# Substitutions in a minibinder against a SocA-like Panacea domain protein

## The target and its site

The target was an antitoxin SocA-like Panacea domain-containing protein from Terriglobia, or possibly one domain of it. Its site combined several helices with a loop region, offering both charged side chains and nonpolar surfaces to a 71-residue minibinder.

Target sequence: MEQMIVDDLIPAIVTWIEEQGSCATKTKLLKLLYLFDVEYYRQHRSTFTGFGWKFLHLGPWAAEYDPALSSLLARGVLFEQRSSSPEYDTAFLRPVEHSDAGCLFGNVKDECVLLGVLKRWGTRTTGEILNYVYFQTEPMEAGIRNEPLDFSLIAPARPVVYSRSSSGKSPAEIRKLRAKFERQQAEKKGNQPRPFKFTRPKYDEEYFEAMGKIETA

Starting binder: NVDFDDLSSEEAIDQAAFNMAINAGQLSEEEYLDQLEDLLELVLDNDEPLDDEVTDIIFRFFDVFDDYEDQ

Every structure and binding effect described here was computed rather than measured. Each variant was compared with the parent sequence, meaning the best design up to that point.

## I to L at position 58 and F to Y at position 65

For this binder, I to L at position 58 with F to Y at position 65 was predicted to hinder binding. In binder helix 3, I58 had rested on target F181, and F65 on target P171, I174 and R175. The variant could not be placed reliably. Altered branching or the added hydroxyl may have disturbed the fit, but neither was tested alone.

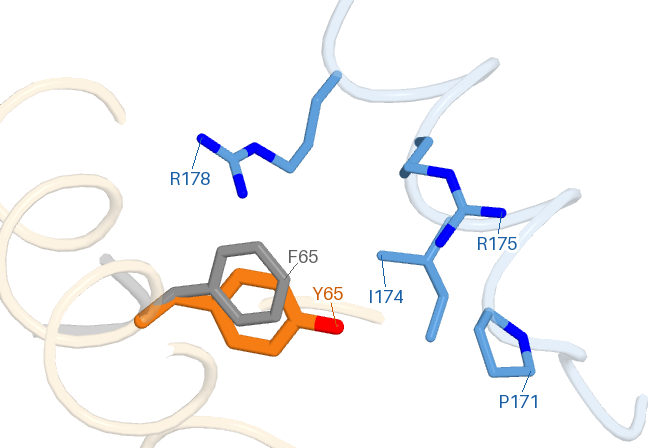
F to Y at position 65, with the old side chain gray, the new one orange, and target P171, I174, R175 and R178 blue. Dashes in these pictures mark polar contacts in a single prediction; only those that persist from model to model count as bonds in the text.

## E to N at position 37

The variant with E to N at position 37 was expected to lose affinity. In binder helix 2, E37 had lain against target K169 and L177, near the like-charged E173. No dependable model of the new complex emerged. Glutamate's reach, or its attraction to lysine, may have outweighed the repulsion.

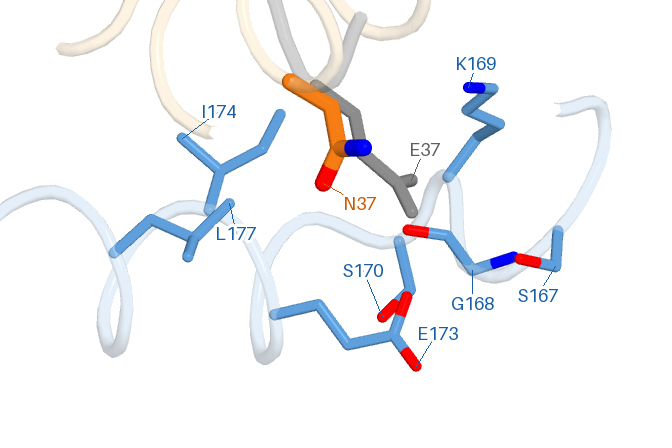
E to N at position 37, near target K169, E173, I174 and L177.

## L to Q at position 50 and F to W at position 59

The computed outcome of L to Q at position 50 with F to W at position 59 was a less stable complex. Binder loop residue L50 and helix 3 residue F59 had both touched target F181, with F59 also meeting target E182. The new arrangement was uncertain. Either a polar amide or a larger ring could have suited that aromatic patch poorly.

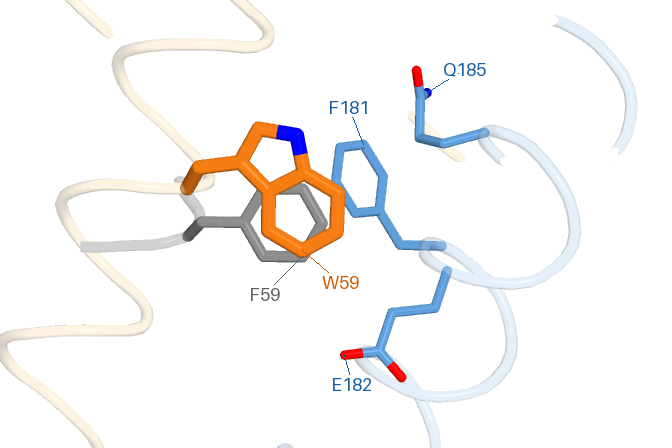
F to W at position 59, beside target F181, E182 and Q185.

## E to Y at position 41 and F to W at position 65

Together, E to Y at position 41 and F to W at position 65 hindered predicted binding. Binder E41, in helix 2, had contacted target L177 close to E173, while binder F65 had covered target P171, I174 and R175. Both replacements added bulk, so crowding was plausible, although there was no trustworthy structure to confirm it.

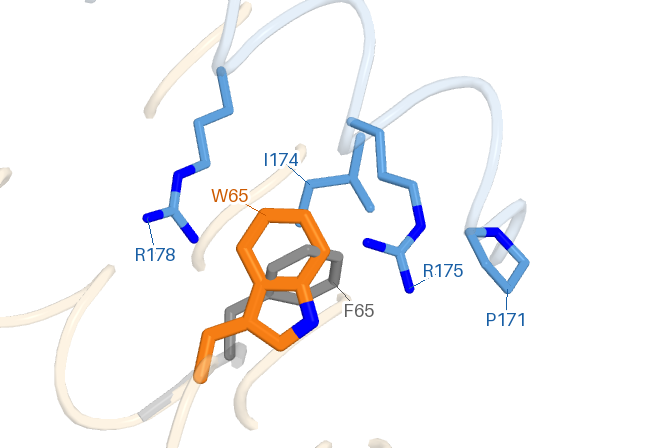
F to W at position 65, among target P171, I174, R175 and R178.

## Q to S at position 15

The variant carrying Q to S at position 15 was predicted to lose affinity. In binder helix 1, Q15 had only grazed target Y162, and the serine variant had no well-defined placement. So faint a contact did not explain the loss.

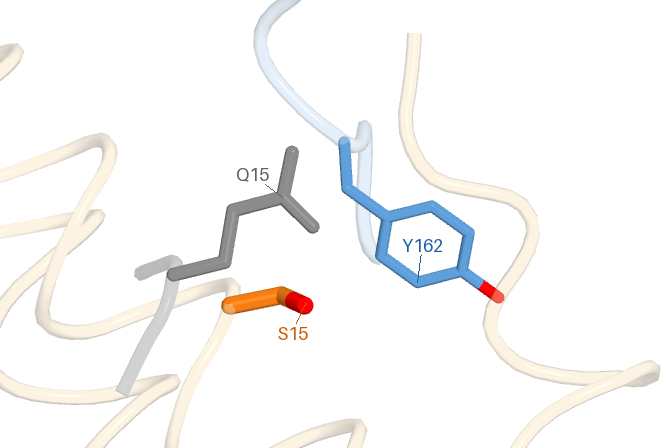
Q to S at position 15, next to target Y162.

## E to N at position 41 and R to L at position 60

Combining E to N at position 41 with R to L at position 60 destabilized the modelled complex. Binder R60, in helix 3, had touched target V108 and formed a salt bridge with target E111. The variant's contacts were unresolved, but leucine cannot form that bridge. Its loss may have outweighed any relief of repulsion between binder E41 and target E173.

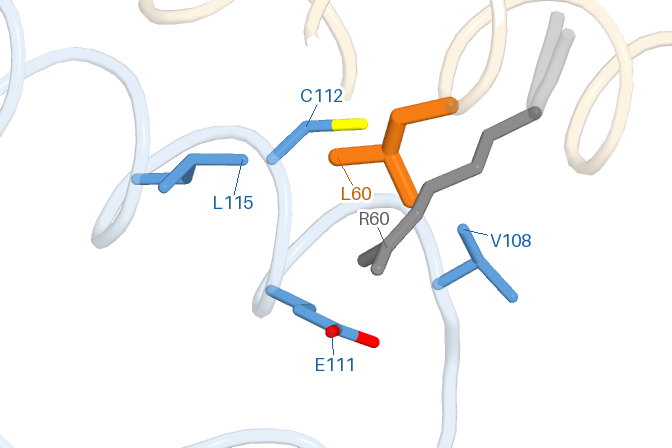
R to L at position 60, with target V108, E111, C112 and L115.

## F to I at position 18

For this binder, F to I at position 18 was predicted to help binding greatly. In helix 1, phenylalanine had lain on target G116 and K119, whereas isoleucine met K119 and R120. One turn along, binder I22 gained contacts with target E39, G116 and V117. The smaller side chain probably let the helix settle more snugly against the target. This variant became the parent sequence.

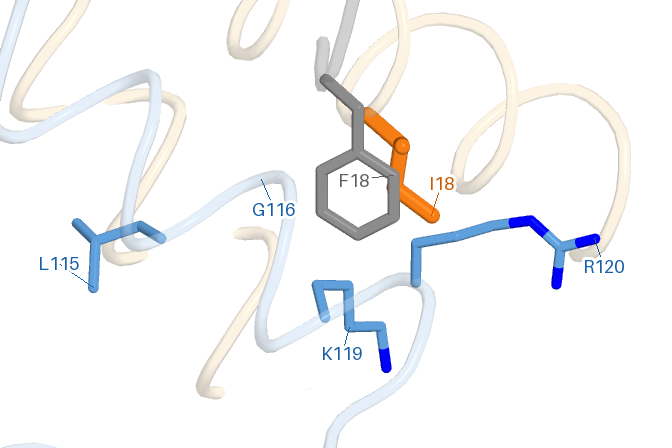
F to I at position 18, beside target L115, G116, K119 and R120.

## R to Q at position 60 and F to Q at position 62

The variant with R to Q at position 60 and F to Q at position 62 was expected to lose much of its affinity. In binder helix 3, R60 had paired with target E111, and F62 had leaned on target R178 and F181. No reliable complex was obtained. Glutamine supplies neither a charge nor a ring, and either absence could have mattered.

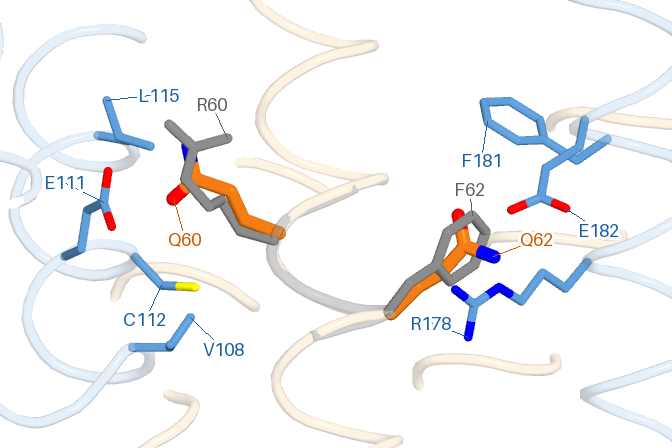
R to Q at position 60 and F to Q at position 62, overlaid on the parent's pose near target E111, R178 and F181.

## G to P at position 25 and S to T at position 28

The predicted outcome of G to P at position 25 with S to T at position 28 was a more stable complex. Near the end of binder helix 1, glycine had made a backbone hydrogen bond to target Q43, whereas proline nestled against Q43, K109 and V113. Binder N23 gained a hydrogen bond to target Q43, and the backbones of binder A24 and L27 bonded to target K109.

Loop position 28 made no lasting target contact before or after, so proline's ring and rigidity seemed the likelier cause, though this was not isolated. Both substitutions were carried forward.

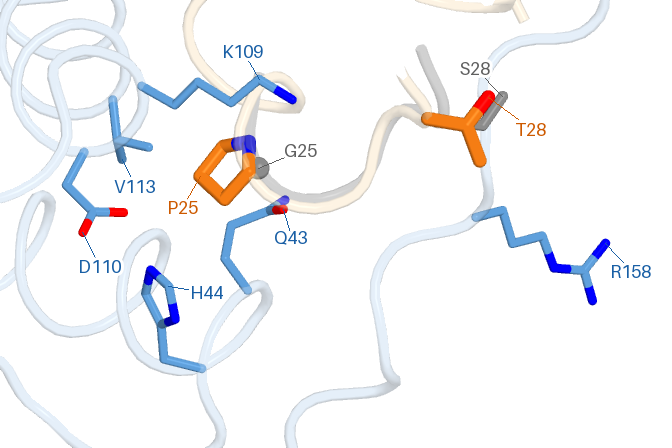
G to P at position 25 and S to T at position 28, with target Q43, K109, V113 and R158.

## I to L at position 22

I to L at position 22 was computed to be roughly binding-neutral. In helix 1, leucine kept isoleucine's contacts with target E39, Q43 and G116 and also reached V113 and V117. However, binder N23 and A24 lost their hydrogen bonds to the target, perhaps cancelling the extra packing. The parent sequence kept isoleucine.

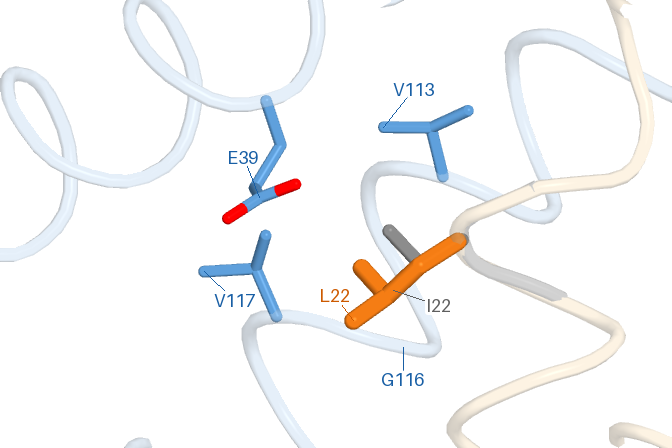
I to L at position 22, among target E39, V113, G116 and V117.

## P to S at position 25 and R to L at position 60

The variant with P to S at position 25 and R to L at position 60 lost predicted affinity sharply. Serine hydrogen-bonded to target Q43 and D110 but gave up proline's packing on K109 and V113. Leucine kept arginine's packing partners and added target C112, without the salt bridge to E111. Elsewhere, binder E37 and E53 gained contacts, while binder Y32 left target K109. The new interactions apparently could not repay the losses, though neither substitution could be blamed alone.

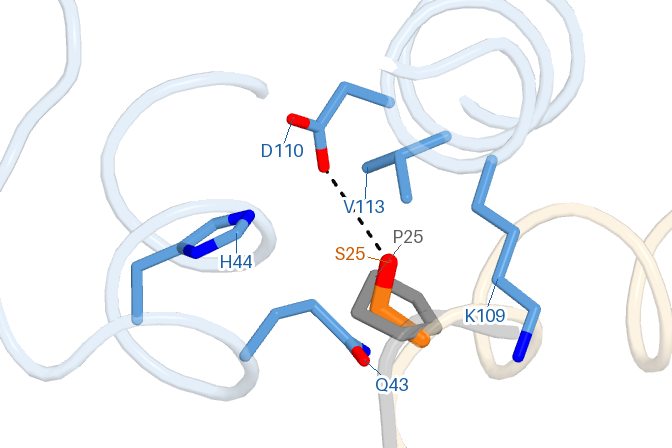
P to S at position 25, near target Q43, K109, D110 and V113.

## A to V at position 24 and E to A at position 53

Pairing A to V at position 24 with E to A at position 53 stabilized the modelled complex. In helix 1, valine stayed against target K109 and reached C112. In helix 3, alanine retained target W16 but gave up glutamate's contacts with Q20 and K119. Target K109 also lost its hydrogen bonds to the binder backbone at positions 24 and 27, and its contact with binder Y32. A better nonpolar fit may have compensated, but the contacts explained the gain only partly. Both substitutions entered the parent sequence.

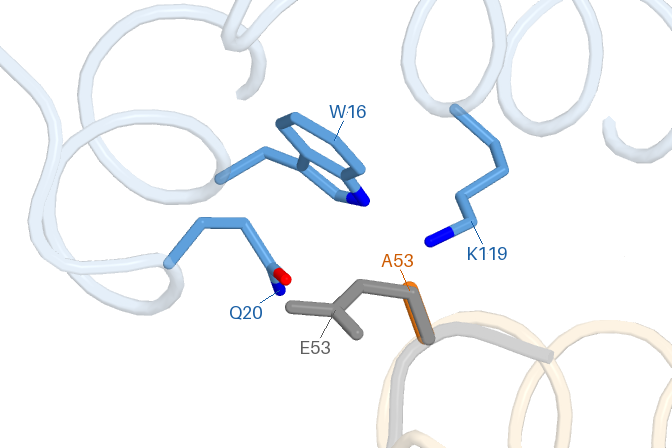
E to A at position 53, beside target W16, Q20 and K119.

## A to Y at position 21 and L to W at position 44

For this binder, A to Y at position 21 with L to W at position 44 was predicted to hinder binding severely. Binder A21, in helix 1, had touched target C112 and shared a backbone-to-backbone hydrogen bond with target V113. Binder L44, in helix 2, had met target L177, K180 and F181. The variant's placement was unclear, but the closely spaced backbones at position 21 probably left little room for tyrosine.

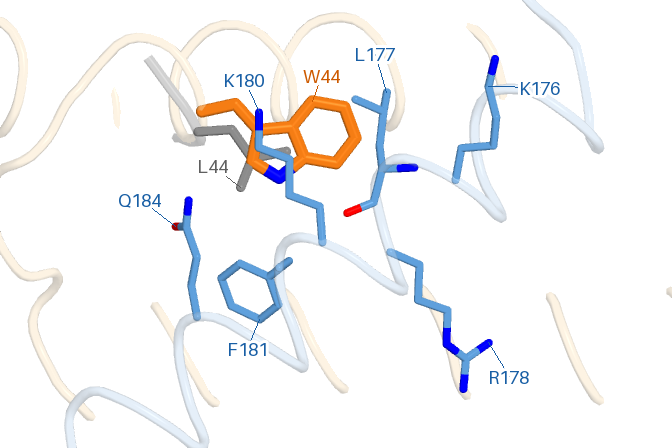
L to W at position 44, overlaid on the parent's pose near target L177, K180 and F181.

## F to E at position 62

The variant with F to E at position 62 was expected to suffer a large loss of affinity. Phenylalanine had packed against target R178 and F181. Glutamate might in principle have paired with that arginine, yet no convincing complex formed in the model. This single substitution suggested that the position needed nonpolar packing more than complementary charge.

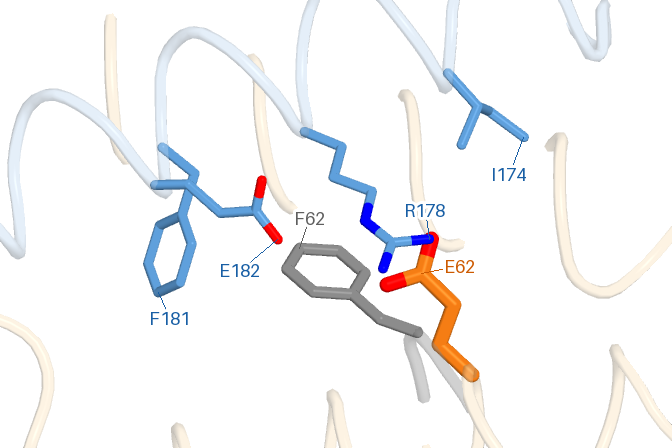
F to E at position 62, overlaid on the parent's pose with target I174, R178, F181 and E182.

## P to L at position 25 and L to D at position 44

The computed outcome of P to L at position 25 with L to D at position 44 was a far less stable complex. The new contacts could not be assigned. Leucine removed the rigid ring beside target Q43, K109 and V113, while aspartate put a short, charged side chain where leucine had met target L177 and F181. Either could have been costly.

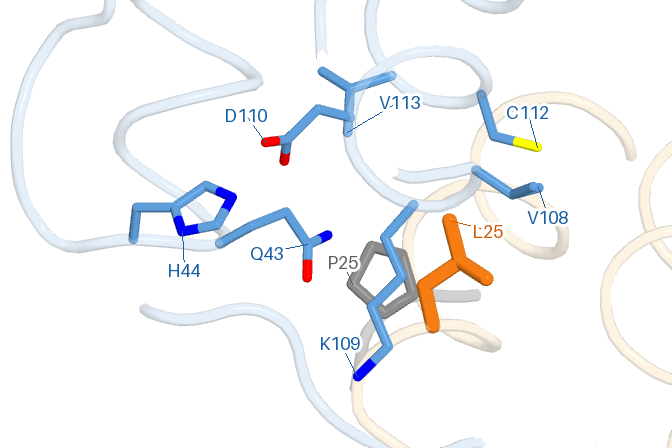
P to L at position 25, among target Q43, H44, K109 and V113.

## L to R at position 44

L to R at position 44 made little difference to predicted binding. Arginine kept the contact with target L177 but not K180 or F181. Binder D14 lost its salt bridge to target K119, and binder E41 its packing on target L177. Arginine's long aliphatic stem may have partly replaced leucine, though the contacts did not show why the losses cost so little. Leucine was retained.

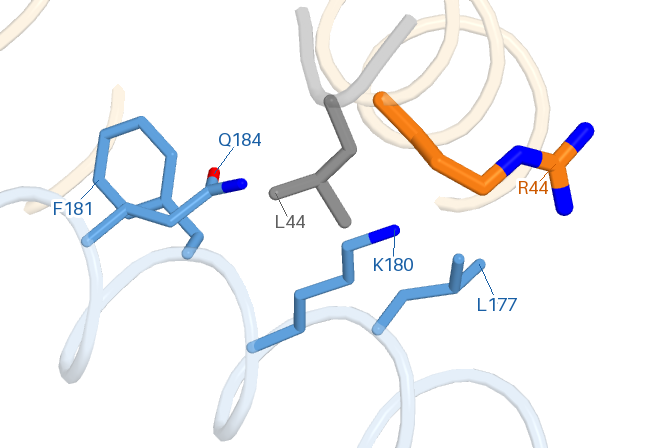
L to R at position 44, beside target L177, K180, F181 and Q184.

## A to V at position 21 and F to Y at position 62

The variant with A to V at position 21 and F to Y at position 62 was predicted to lose affinity heavily. With no credible bound structure, the cause remained open. Valine may have crowded alanine's close approach to target C112 and V113, or tyrosine's hydroxyl may have fitted poorly beside target R178 and F181. Neither substitution was kept.

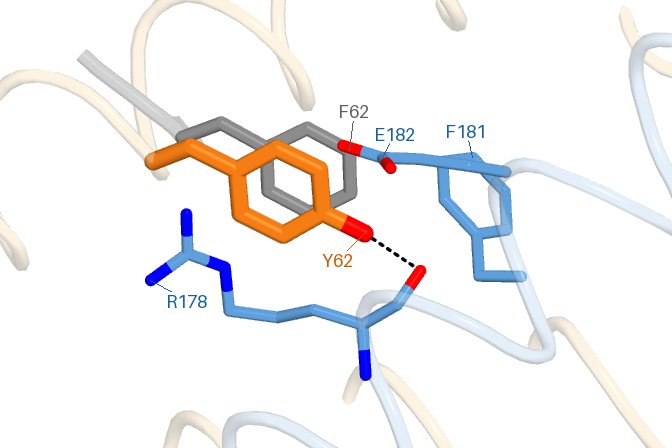
F to Y at position 62, near target R178, F181 and E182.

## The resulting design

The best design carried F to I at position 18, A to V at position 24, G to P at position 25, S to T at position 28 and E to A at position 53. It was predicted to bind far better than the starting binder, with a confidently modelled interface.

Final binder: NVDFDDLSSEEAIDQAAINMAINVPQLTEEEYLDQLEDLLELVLDNDEPLDDAVTDIIFRFFDVFDDYEDQ

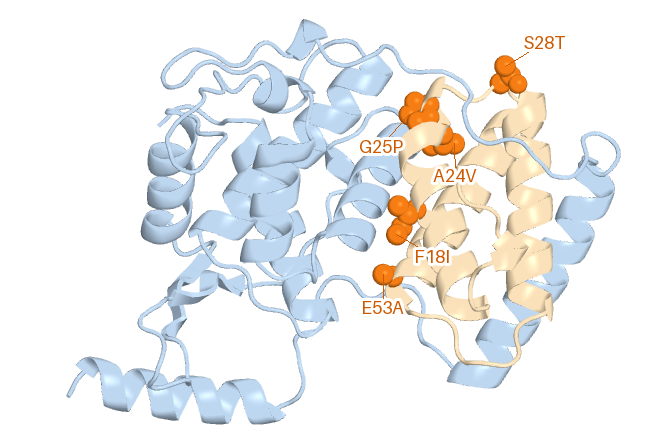
The whole final complex, with the target pale blue, the binder pale orange and side chains that differ from the start as orange spheres.

## What this target wants from a binder

Along binder helix 1, the predictions favored compact nonpolar side chains against target Q43 and the stretch from K109 to R120. Isoleucine at position 18 had the clearest support. Alanine at 21, valine at 24 and proline at 25 were favored only through paired substitutions, as was alanine at 53 in helix 3. Position 22 accepted isoleucine or leucine.

Across helices 2 and 3 and their connecting loop, the predictions favored a hydrophobic face against target I174, L177 and F181, including binder L40, L50, I58, F59, F62 and F65. Position 44 tolerated arginine as well as leucine. Glutamate was preferred to asparagine at 37, and glutamine to serine at 15. Salt bridges joined binder D14 and D51 to target K119, binder R60 to target E111, and binder D66 and E69 to target R178 and R175, respectively.

The predictions argued against putting a negative charge at position 62. With the caution due to paired substitutions, they also argued against other replacements of binder F62, enlarging A21 or F65, replacing P25, and removing the charge of R60.